# Reading an antibody's interface with a rust fungus hydrophobin

The target, a hydrophobin from Puccinia striiformis f. sp. tritici: MLRFFRLAALVLLMTSWEVAGDTYDAKTRTTYFGCHKNVDAVCSELGPAGIMQTLTWADRLHPKKRDYACHSGKHPHCCDQGRYQHISLGKPVTVVVGAIPYCTGDGQ

The starting antibody Fv: VH: QVQLVQSGAEVKKPGASVKVSCKAFGYTFTDSIMHWVRQAPGQGLEWVGWISPIDGYTYYAQKFQGRVTMTRDTSISTAYMELSRLRSDDTAVYYCAREDVFYTPVMDSWGQGTMVTVSS VL: DIQMTQSPSSVSASVGDRVTIACQASQYISNDLNWYQQRPGKAPQLLIYKASNLHSGVPSRFSGSGSGTDFTLTINSLQPEDFATYYCQQDSRSPVTFGGGTKLEIK

The predicted pose of the binder on its target:
Amino acid sequence: MLRFFRLAALVLLMTSWEVAGDTYDAKTRTTYFGCHKNVDAVCSELGPAGIMQTLTWADRLHPKKRDYACHSGKHPHCCDQGRYQHISLGKPVTVVVGAIPYCTGDGQ
Amino acid sequence: QVQLVQSGAEVKKPGASVKVSCKAFGYTFTDSIMHWVRQAPGQGLEWVGWISPIDGYTYYAQKFQGRVTMTRDTSISTAYMELSRLRSDDTAVYYCAREDVFYTPVMDSWGQGTMVTVSS
Amino acid sequence: DIQMTQSPSSVSASVGDRVTIACQASQYISNDLNWYQQRPGKAPQLLIYKASNLHSGVPSRFSGSGSGTDFTLTINSLQPEDFATYYCQQDSRSPVTFGGGTKLEIK
């Protein structure tokens, strides 16, 4: 029983990768990341034509902590607080692919 | 055709305040960010801050924190920058510059500039 | 804060020359680098965004390159209207910062 749980845990860890504090879980297609204080956590998703990307809020995992997740294969960003508040307004925020201004492309 | 029209030149004494306006034409005012950038005579460009017209959120350069206030009136598509406790080294041309939030977020349209002169 | 170092501070050139202006960021900014042209007595105008993309209406003699910390603006076959001051600017994060400017003068 315990040996099966250790093997399952090792397989789950072996399917994850770590890049500058980010952790990717391939089974759930979820990236876990942190941001410094006083920033907004944002996720990006490439559009069907590969020209634009759509921005959404990251899922905040814990109150009063800066632990976030991007689901569905979306990519993590830590952005200047307030810069992308249009995400909350029911209109897709869509920007040209590549680096997103006022954001870092990695977790912190 | 995006156009930004700023208020006219101002002459102020040290210790006074100035409020510069920037009226926007040719786009949806709330789908943008408005930047303020100043340029002292013969000098380079210095960023003052930005305001988001949709919710009024502001971000100021540390140098201006406590002396600058940016506001907007969405009913007339107008942004404002007020600088208080003016000093002679606040003499500059003050520009507004609009940044589209969608597609290519960059300062792609600038106002004509407002000269603010601070002298005794 | 990200410091933007621009060089040279001035350059003298003739019509038809090729001119190169450098801009260096103190931290990694990917391609979040824009270039502006400012003619005397005028507001700045966007030339290039995201390091290498020409803004609408900008002549093809202008080009930008670079990524990370080191960026270059190149003007091929200089024209009389190109005598102006050029600024680089980063928008990787606030506060927004500009380079010190490069004044391009006629020889």

The site spans a helical stretch of the target from Arg83 to Leu89, a strand from Val93 to Val96, and a loop around Tyr102. The heavy chain covers the helix and strand, while the light chain mostly meets the loop and target Asp80. Numbering runs sequentially along each chain.

Every structure and binding outcome here is computed rather than measured. Each variant is compared with the baseline, the best design so far, and its substitutions carry forward only if it does better.

## The light-chain loops and heavy-chain CDR-H3

Is light-chain aspartate 91 to alanine beneficial, detrimental or neutral?

Prediction: Neutral. This CDR-L3 residue stops packing against target Pro101 but keeps its packing and backbone hydrogen bond with target Tyr102. That tyrosine also trades a hydrogen bond with heavy-chain Glu99 for one with light-chain Gln89. The aspartate's charge seems dispensable.

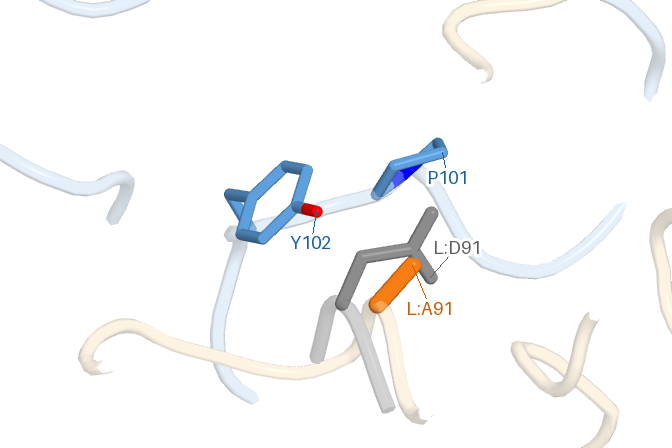
Light-chain aspartate 91 to alanine, with the old side chain gray, the new one orange, and target Pro101 and Tyr102 blue. Here and below, any dashes link polar atoms that lie close in one sampled model; the text goes by what most predictions agree on, which may be fewer bonds.

Does the light-chain asparagine 31 to isoleucine variant outperform the baseline?

Prediction: No, it underperforms. The CDR-L1 asparagine only grazes target Ala99, yet the variant cannot be placed reliably on the target. So faint a contact does not explain the loss.

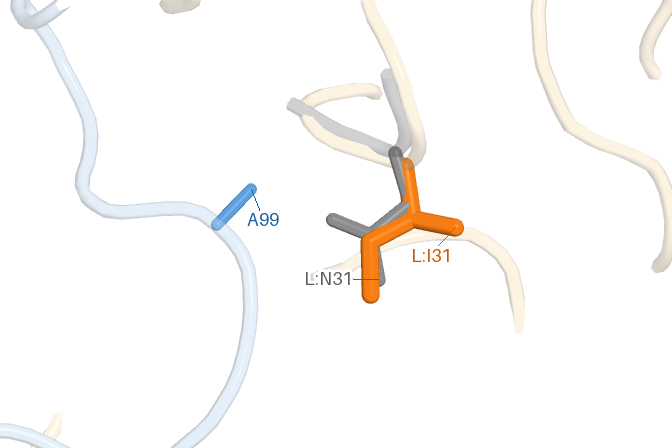
Light-chain asparagine 31 to isoleucine, beside target Ala99.

Will the target be bound less tightly after heavy-chain phenylalanine 102 to glutamate?

Prediction: Yes, less tightly. The CDR-H3 ring lies against target His86, Lys91, Pro92 and Val93. The variant has no dependable modelled complex, but burying a charge in that patch is plausibly costly.

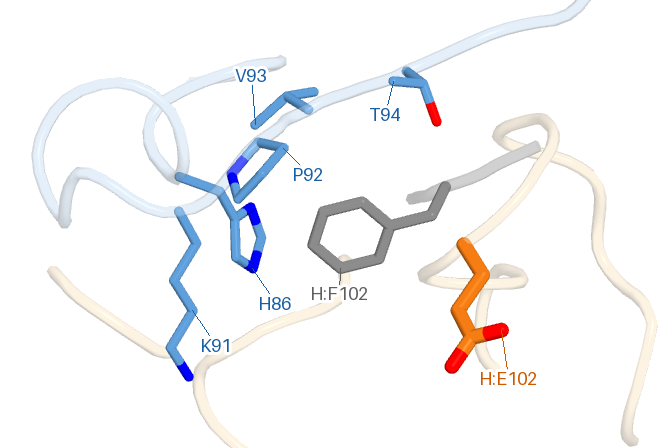
Heavy-chain phenylalanine 102 to glutamate, with target His86 and Lys91 through Thr94.

Which label fits light-chain serine 92 to tyrosine: beneficial, detrimental or neutral?

Prediction: Detrimental. The CDR-L3 serine makes backbone hydrogen bonds with target Tyr102 and Cys103. A large ring may crowd that close pairing, though the variant's placement is uncertain.

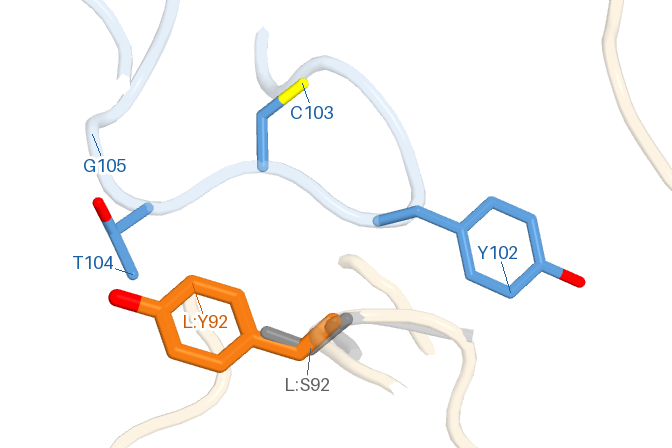
Light-chain serine 92 to tyrosine, with target Tyr102 through Gly105.

## Around target Arg83 and the Tyr102 loop

Does heavy-chain isoleucine 33 to methionine beat the baseline?

Prediction: No, performance is on par. Both side chains reach from CDR-H1 to rest against target Arg83, so one hydrophobic residue appears to stand in for the other.

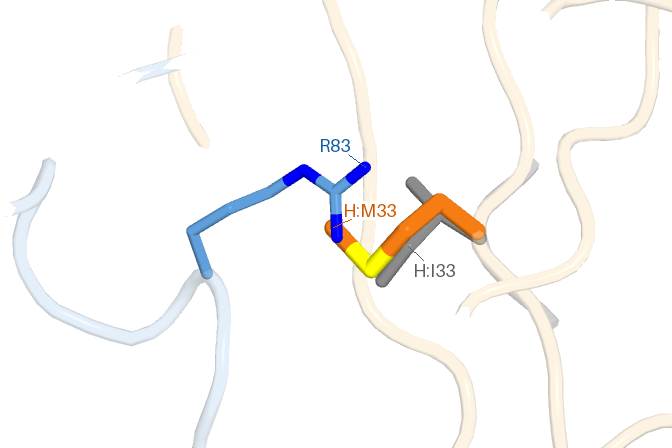
Heavy-chain isoleucine 33 to methionine, beside target Arg83.

Will binding loosen after light-chain aspartate 32 to asparagine?

Prediction: No, it tightens. The CDR-L1 aspartate only skims target Ala99, Ile100, Pro101 and Cys103, whereas asparagine settles against Ala99. A neutral amide probably suits this largely nonpolar loop better than a charge does. Light-chain Asn32 joins the baseline.

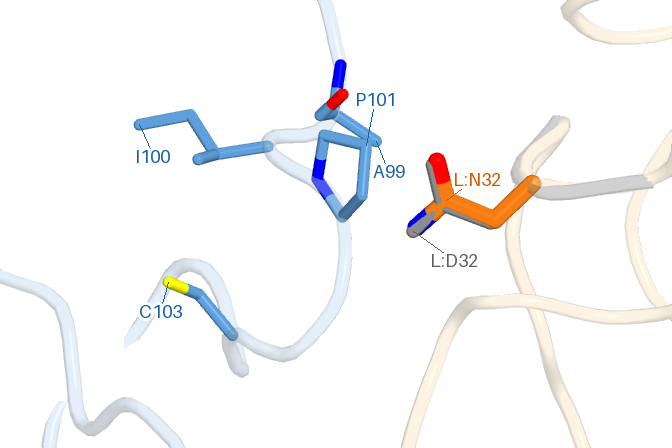
Light-chain aspartate 32 to asparagine, with target Ala99, Ile100, Pro101 and Cys103.

Is light-chain valine 96 to tyrosine beneficial, detrimental or neutral?

Prediction: Strongly detrimental. The compact CDR-L3 valine sits against target Tyr102, where there is probably no room for a second ring. No trustworthy arrangement emerges for the variant.

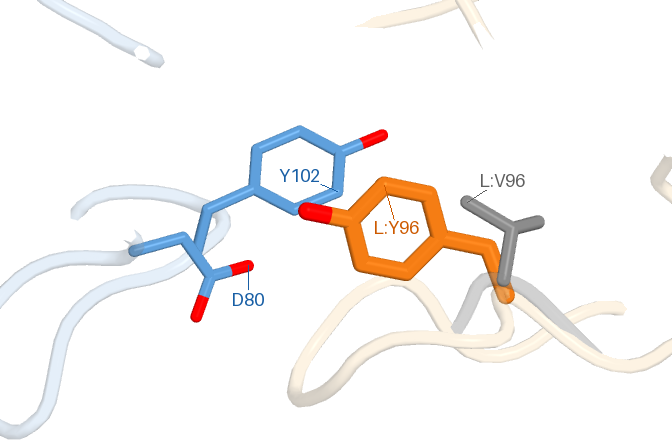
Light-chain valine 96 to tyrosine, laid onto the earlier design's pose, with target Asp80 and Tyr102.

Does heavy-chain isoleucine 33 to glutamate outperform the baseline?

Prediction: No, the two are on par. Glutamate gives up the packing against target Arg83 and, despite the opposite charge, forms no salt bridge with it. Heavy-chain Asp31 loses its bridge to target Lys91 while heavy-chain Ser52 gains a hydrogen bond to target Gln85, so gains and losses may cancel.

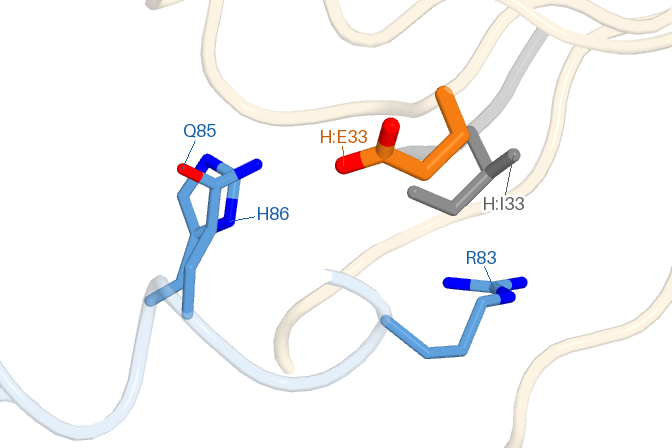
Heavy-chain isoleucine 33 to glutamate, with target Arg83, Gln85 and His86.

## The edges of the site

Will the target be held less tightly after heavy-chain aspartate 31 to threonine plus heavy-chain isoleucine 54 to leucine?

Prediction: No, about equally tightly. Threonine gives up the salt bridge to target Lys91. In CDR-H2, leucine keeps the contacts with target His86 and Leu89 and adds Gln85. Either both changes matter little or they offset each other.

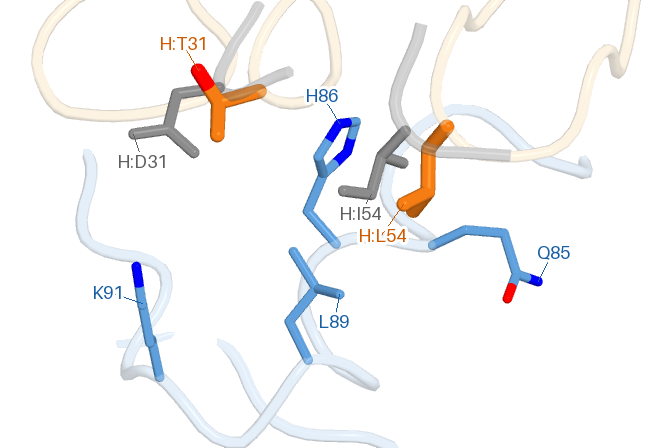
Heavy-chain aspartate 31 to threonine and isoleucine 54 to leucine, with target Gln85, His86, Leu89 and Lys91.

Taken together, are heavy-chain aspartate 31 to valine and light-chain serine 94 to threonine beneficial, detrimental or neutral?

Prediction: Detrimental. Valine drops the bridge to target Lys91, and heavy-chain Glu99 loses its hydrogen bond to target Tyr102. Threonine retains serine's hydrogen bonds to target Asp80 and adds packing there and on Tyr102, while light-chain Arg93 gains a bridge to Asp80. Those gains apparently fall short, but neither substitution can be blamed alone.

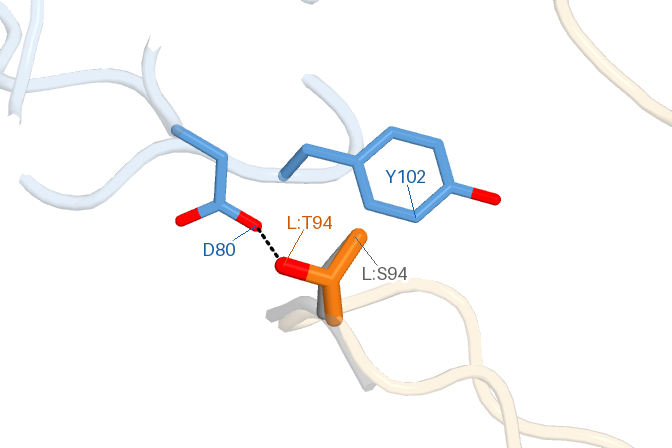
Light-chain serine 94 to threonine, with target Asp80 and Tyr102.

## The heavy chain along the strand and helix

Does heavy-chain tyrosine 103 to leucine improve on the baseline?

Prediction: No, it is on par. The CDR-H3 tyrosine leans on target Met52 and pairs with the backbone of target Thr94 and Val96. Leucine only brushes these residues, so the contacts leave the tolerance unexplained.

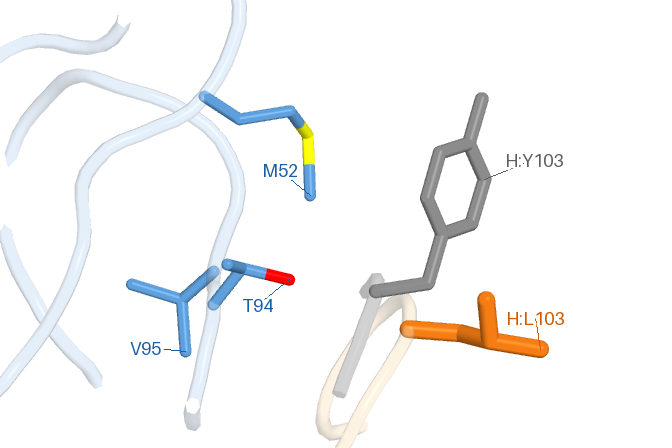
Heavy-chain tyrosine 103 to leucine, with target Met52, Thr94 and Val95.

Will the target be bound less tightly after heavy-chain glutamate 99 to aspartate?

Prediction: No, more tightly. The shorter CDR-H3 acid keeps the salt bridge to target Arg83 but loses the hydrogen bond to target Tyr102. Heavy-chain Val101 now reaches target Tyr84, suggesting that the loop seats more snugly against the helix. Heavy-chain Asp99 enters the baseline.

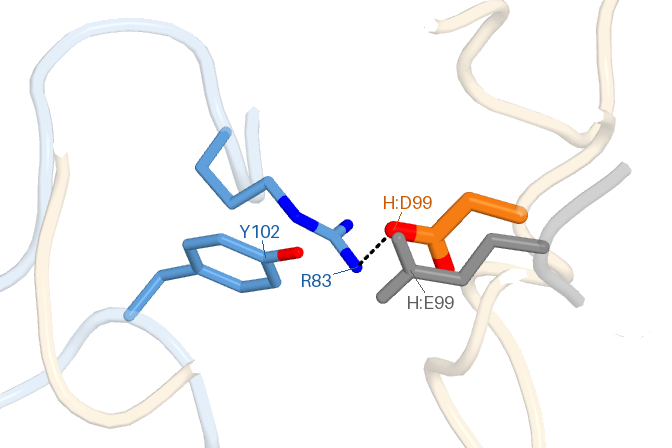
Heavy-chain glutamate 99 to aspartate, with target Arg83 and Tyr102.

Which label fits heavy-chain tyrosine 57 to leucine with heavy-chain valine 101 to tryptophan: beneficial, detrimental or neutral?

Prediction: Detrimental. Leucine still touches target Gly82 but loses tyrosine's hydrogen bond and packing with Gln81. Where valine meets target Tyr84 and His86, tryptophan spreads across Arg83 through His86 and bonds to the Arg83 backbone. The cost could come from the lost contacts, from crowding, or from both.

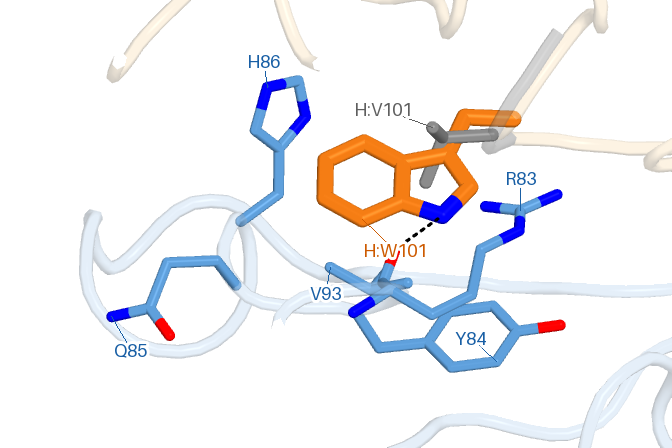
Heavy-chain valine 101 to tryptophan, with target Arg83 through His86 and Val93.

With heavy-chain Asp99 in place, does heavy-chain aspartate 31 to threonine plus isoleucine 54 to leucine outperform the baseline?

Prediction: No, it is again on par. As before, the bridge to target Lys91 goes and contact with target Gln85 appears.

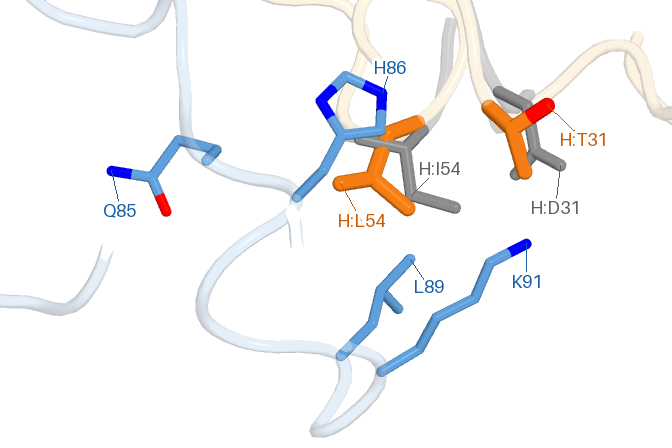
Heavy-chain aspartate 31 to threonine and isoleucine 54 to leucine, near target Gln85, His86, Leu89 and Lys91.

Will binding weaken after heavy-chain valine 106 to glycine?

Prediction: No, it stays about the same. Neither residue makes lasting contact with the target. Indirect effects may balance: heavy-chain His35 and Asp99 gain hydrogen bonds to target Tyr102, while heavy-chain Pro105 leaves target Val95.

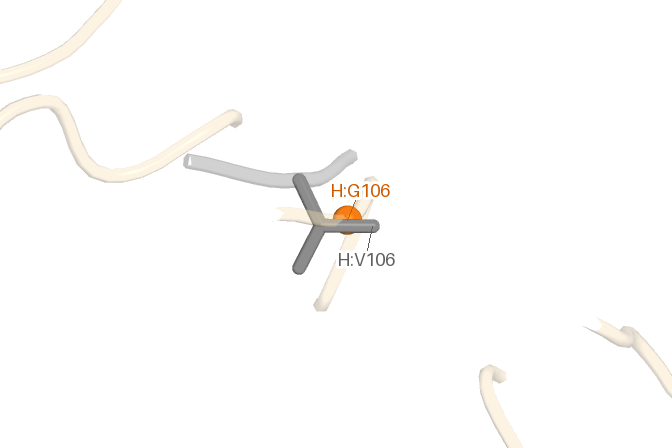
Heavy-chain valine 106 to glycine, with no target residue close enough to draw.

## Across CDR-L3, CDR-H2 and CDR-H3

Is light-chain arginine 93 to tyrosine beneficial, detrimental or neutral?

Prediction: Detrimental. Arginine makes only glancing contacts, whereas tyrosine rests against target Thr104. However, light-chain Ser92 loses its backbone bonds to target Tyr102 and Cys103, and light-chain Ser94 loses its backbone bond to target Asp80. The ring seems to pull CDR-L3 out of alignment.

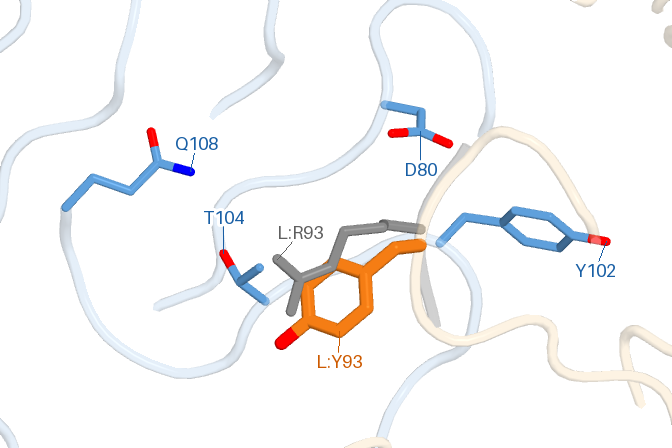
Light-chain arginine 93 to tyrosine, with target Asp80, Tyr102, Thr104 and Gln108.

Does heavy-chain isoleucine 54 to leucine with heavy-chain phenylalanine 102 to leucine outperform the baseline?

Prediction: Yes, it does. Heavy-chain Leu54 adds contact with target Gln85, and heavy-chain Leu102 exchanges the ring's packing for backbone bonds to target Thr94. Heavy-chain Thr104 takes over from Tyr103 in bonding to target Thr94 and Val96, while heavy-chain Ile33 leaves target Arg83. Better pairing with the strand is a plausible cause, though neither substitution is tested alone. Both join the baseline.

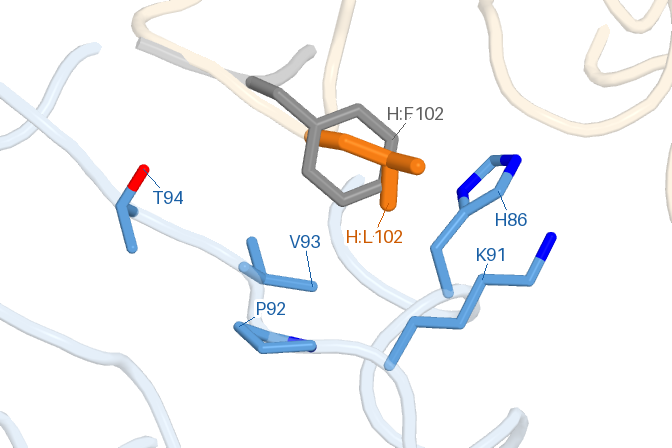
Heavy-chain phenylalanine 102 to leucine, with target His86 and Lys91 through Thr94.

Will the target be bound less tightly after heavy-chain leucine 54 to tyrosine plus heavy-chain aspartate 99 to tryptophan?

Prediction: Yes, far less tightly. Tryptophan cannot supply the salt bridge to target Arg83, and tyrosine may fit poorly where leucine meets target Gln85, His86 and Leu89. The modelled complex is unreliable, and the two effects cannot be separated.

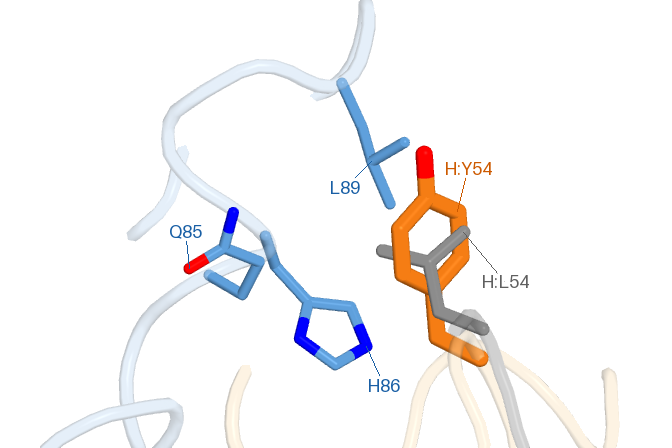
Heavy-chain leucine 54 to tyrosine, with target Gln85, His86 and Leu89.

## The whole interface

The best design overall: VH: QVQLVQSGAEVKKPGASVKVSCKAFGYTFTDSIMHWVRQAPGQGLEWVGWISPLDGYTYYAQKFQGRVTMTRDTSISTAYMELSRLRSDDTAVYYCARDDVLYTPVMDSWGQGTMVTVSS VL: DIQMTQSPSSVSASVGDRVTIACQASQYISNNLNWYQQRPGKAPQLLIYKASNLHSGVPSRFSGSGSGTDFTLTINSLQPEDFATYYCQQDSRSPVTFGGGTKLEIK

It carries light-chain Asn32 and heavy-chain Leu54, Asp99 and Leu102. It is predicted to bind far better than the start, with moderate confidence in the modelled interface.

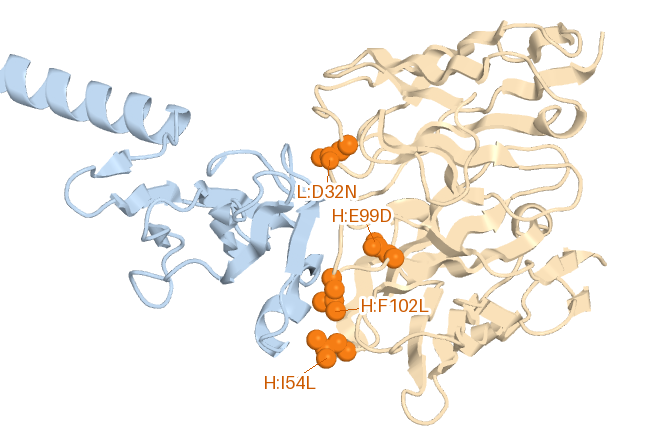
The final complex, with the target pale blue, the antibody pale orange, and side chains that differ from the start as orange spheres.

At the target's helix, the predictions favor a short acid at heavy-chain 99 to pair with Arg83, and an aliphatic residue at heavy-chain 54 against His86 and Leu89. Along the strand, they favor backbone hydrogen bonds from CDR-H3, with leucine at heavy-chain 102 in the best combination. At the loop, they favor a neutral amide at light-chain 32, small residues at light-chain 92 and 96, and arginine over tyrosine at light-chain 93.

Heavy-chain 33, 103 and 106 and light-chain 91 tolerate the substitutions tried. The predictions argue against an acid at heavy-chain 102, isoleucine at light-chain 31 and, most consistently, new aromatic bulk: every variant that introduces tyrosine or tryptophan, alone or in a pair, is expected to bind less well.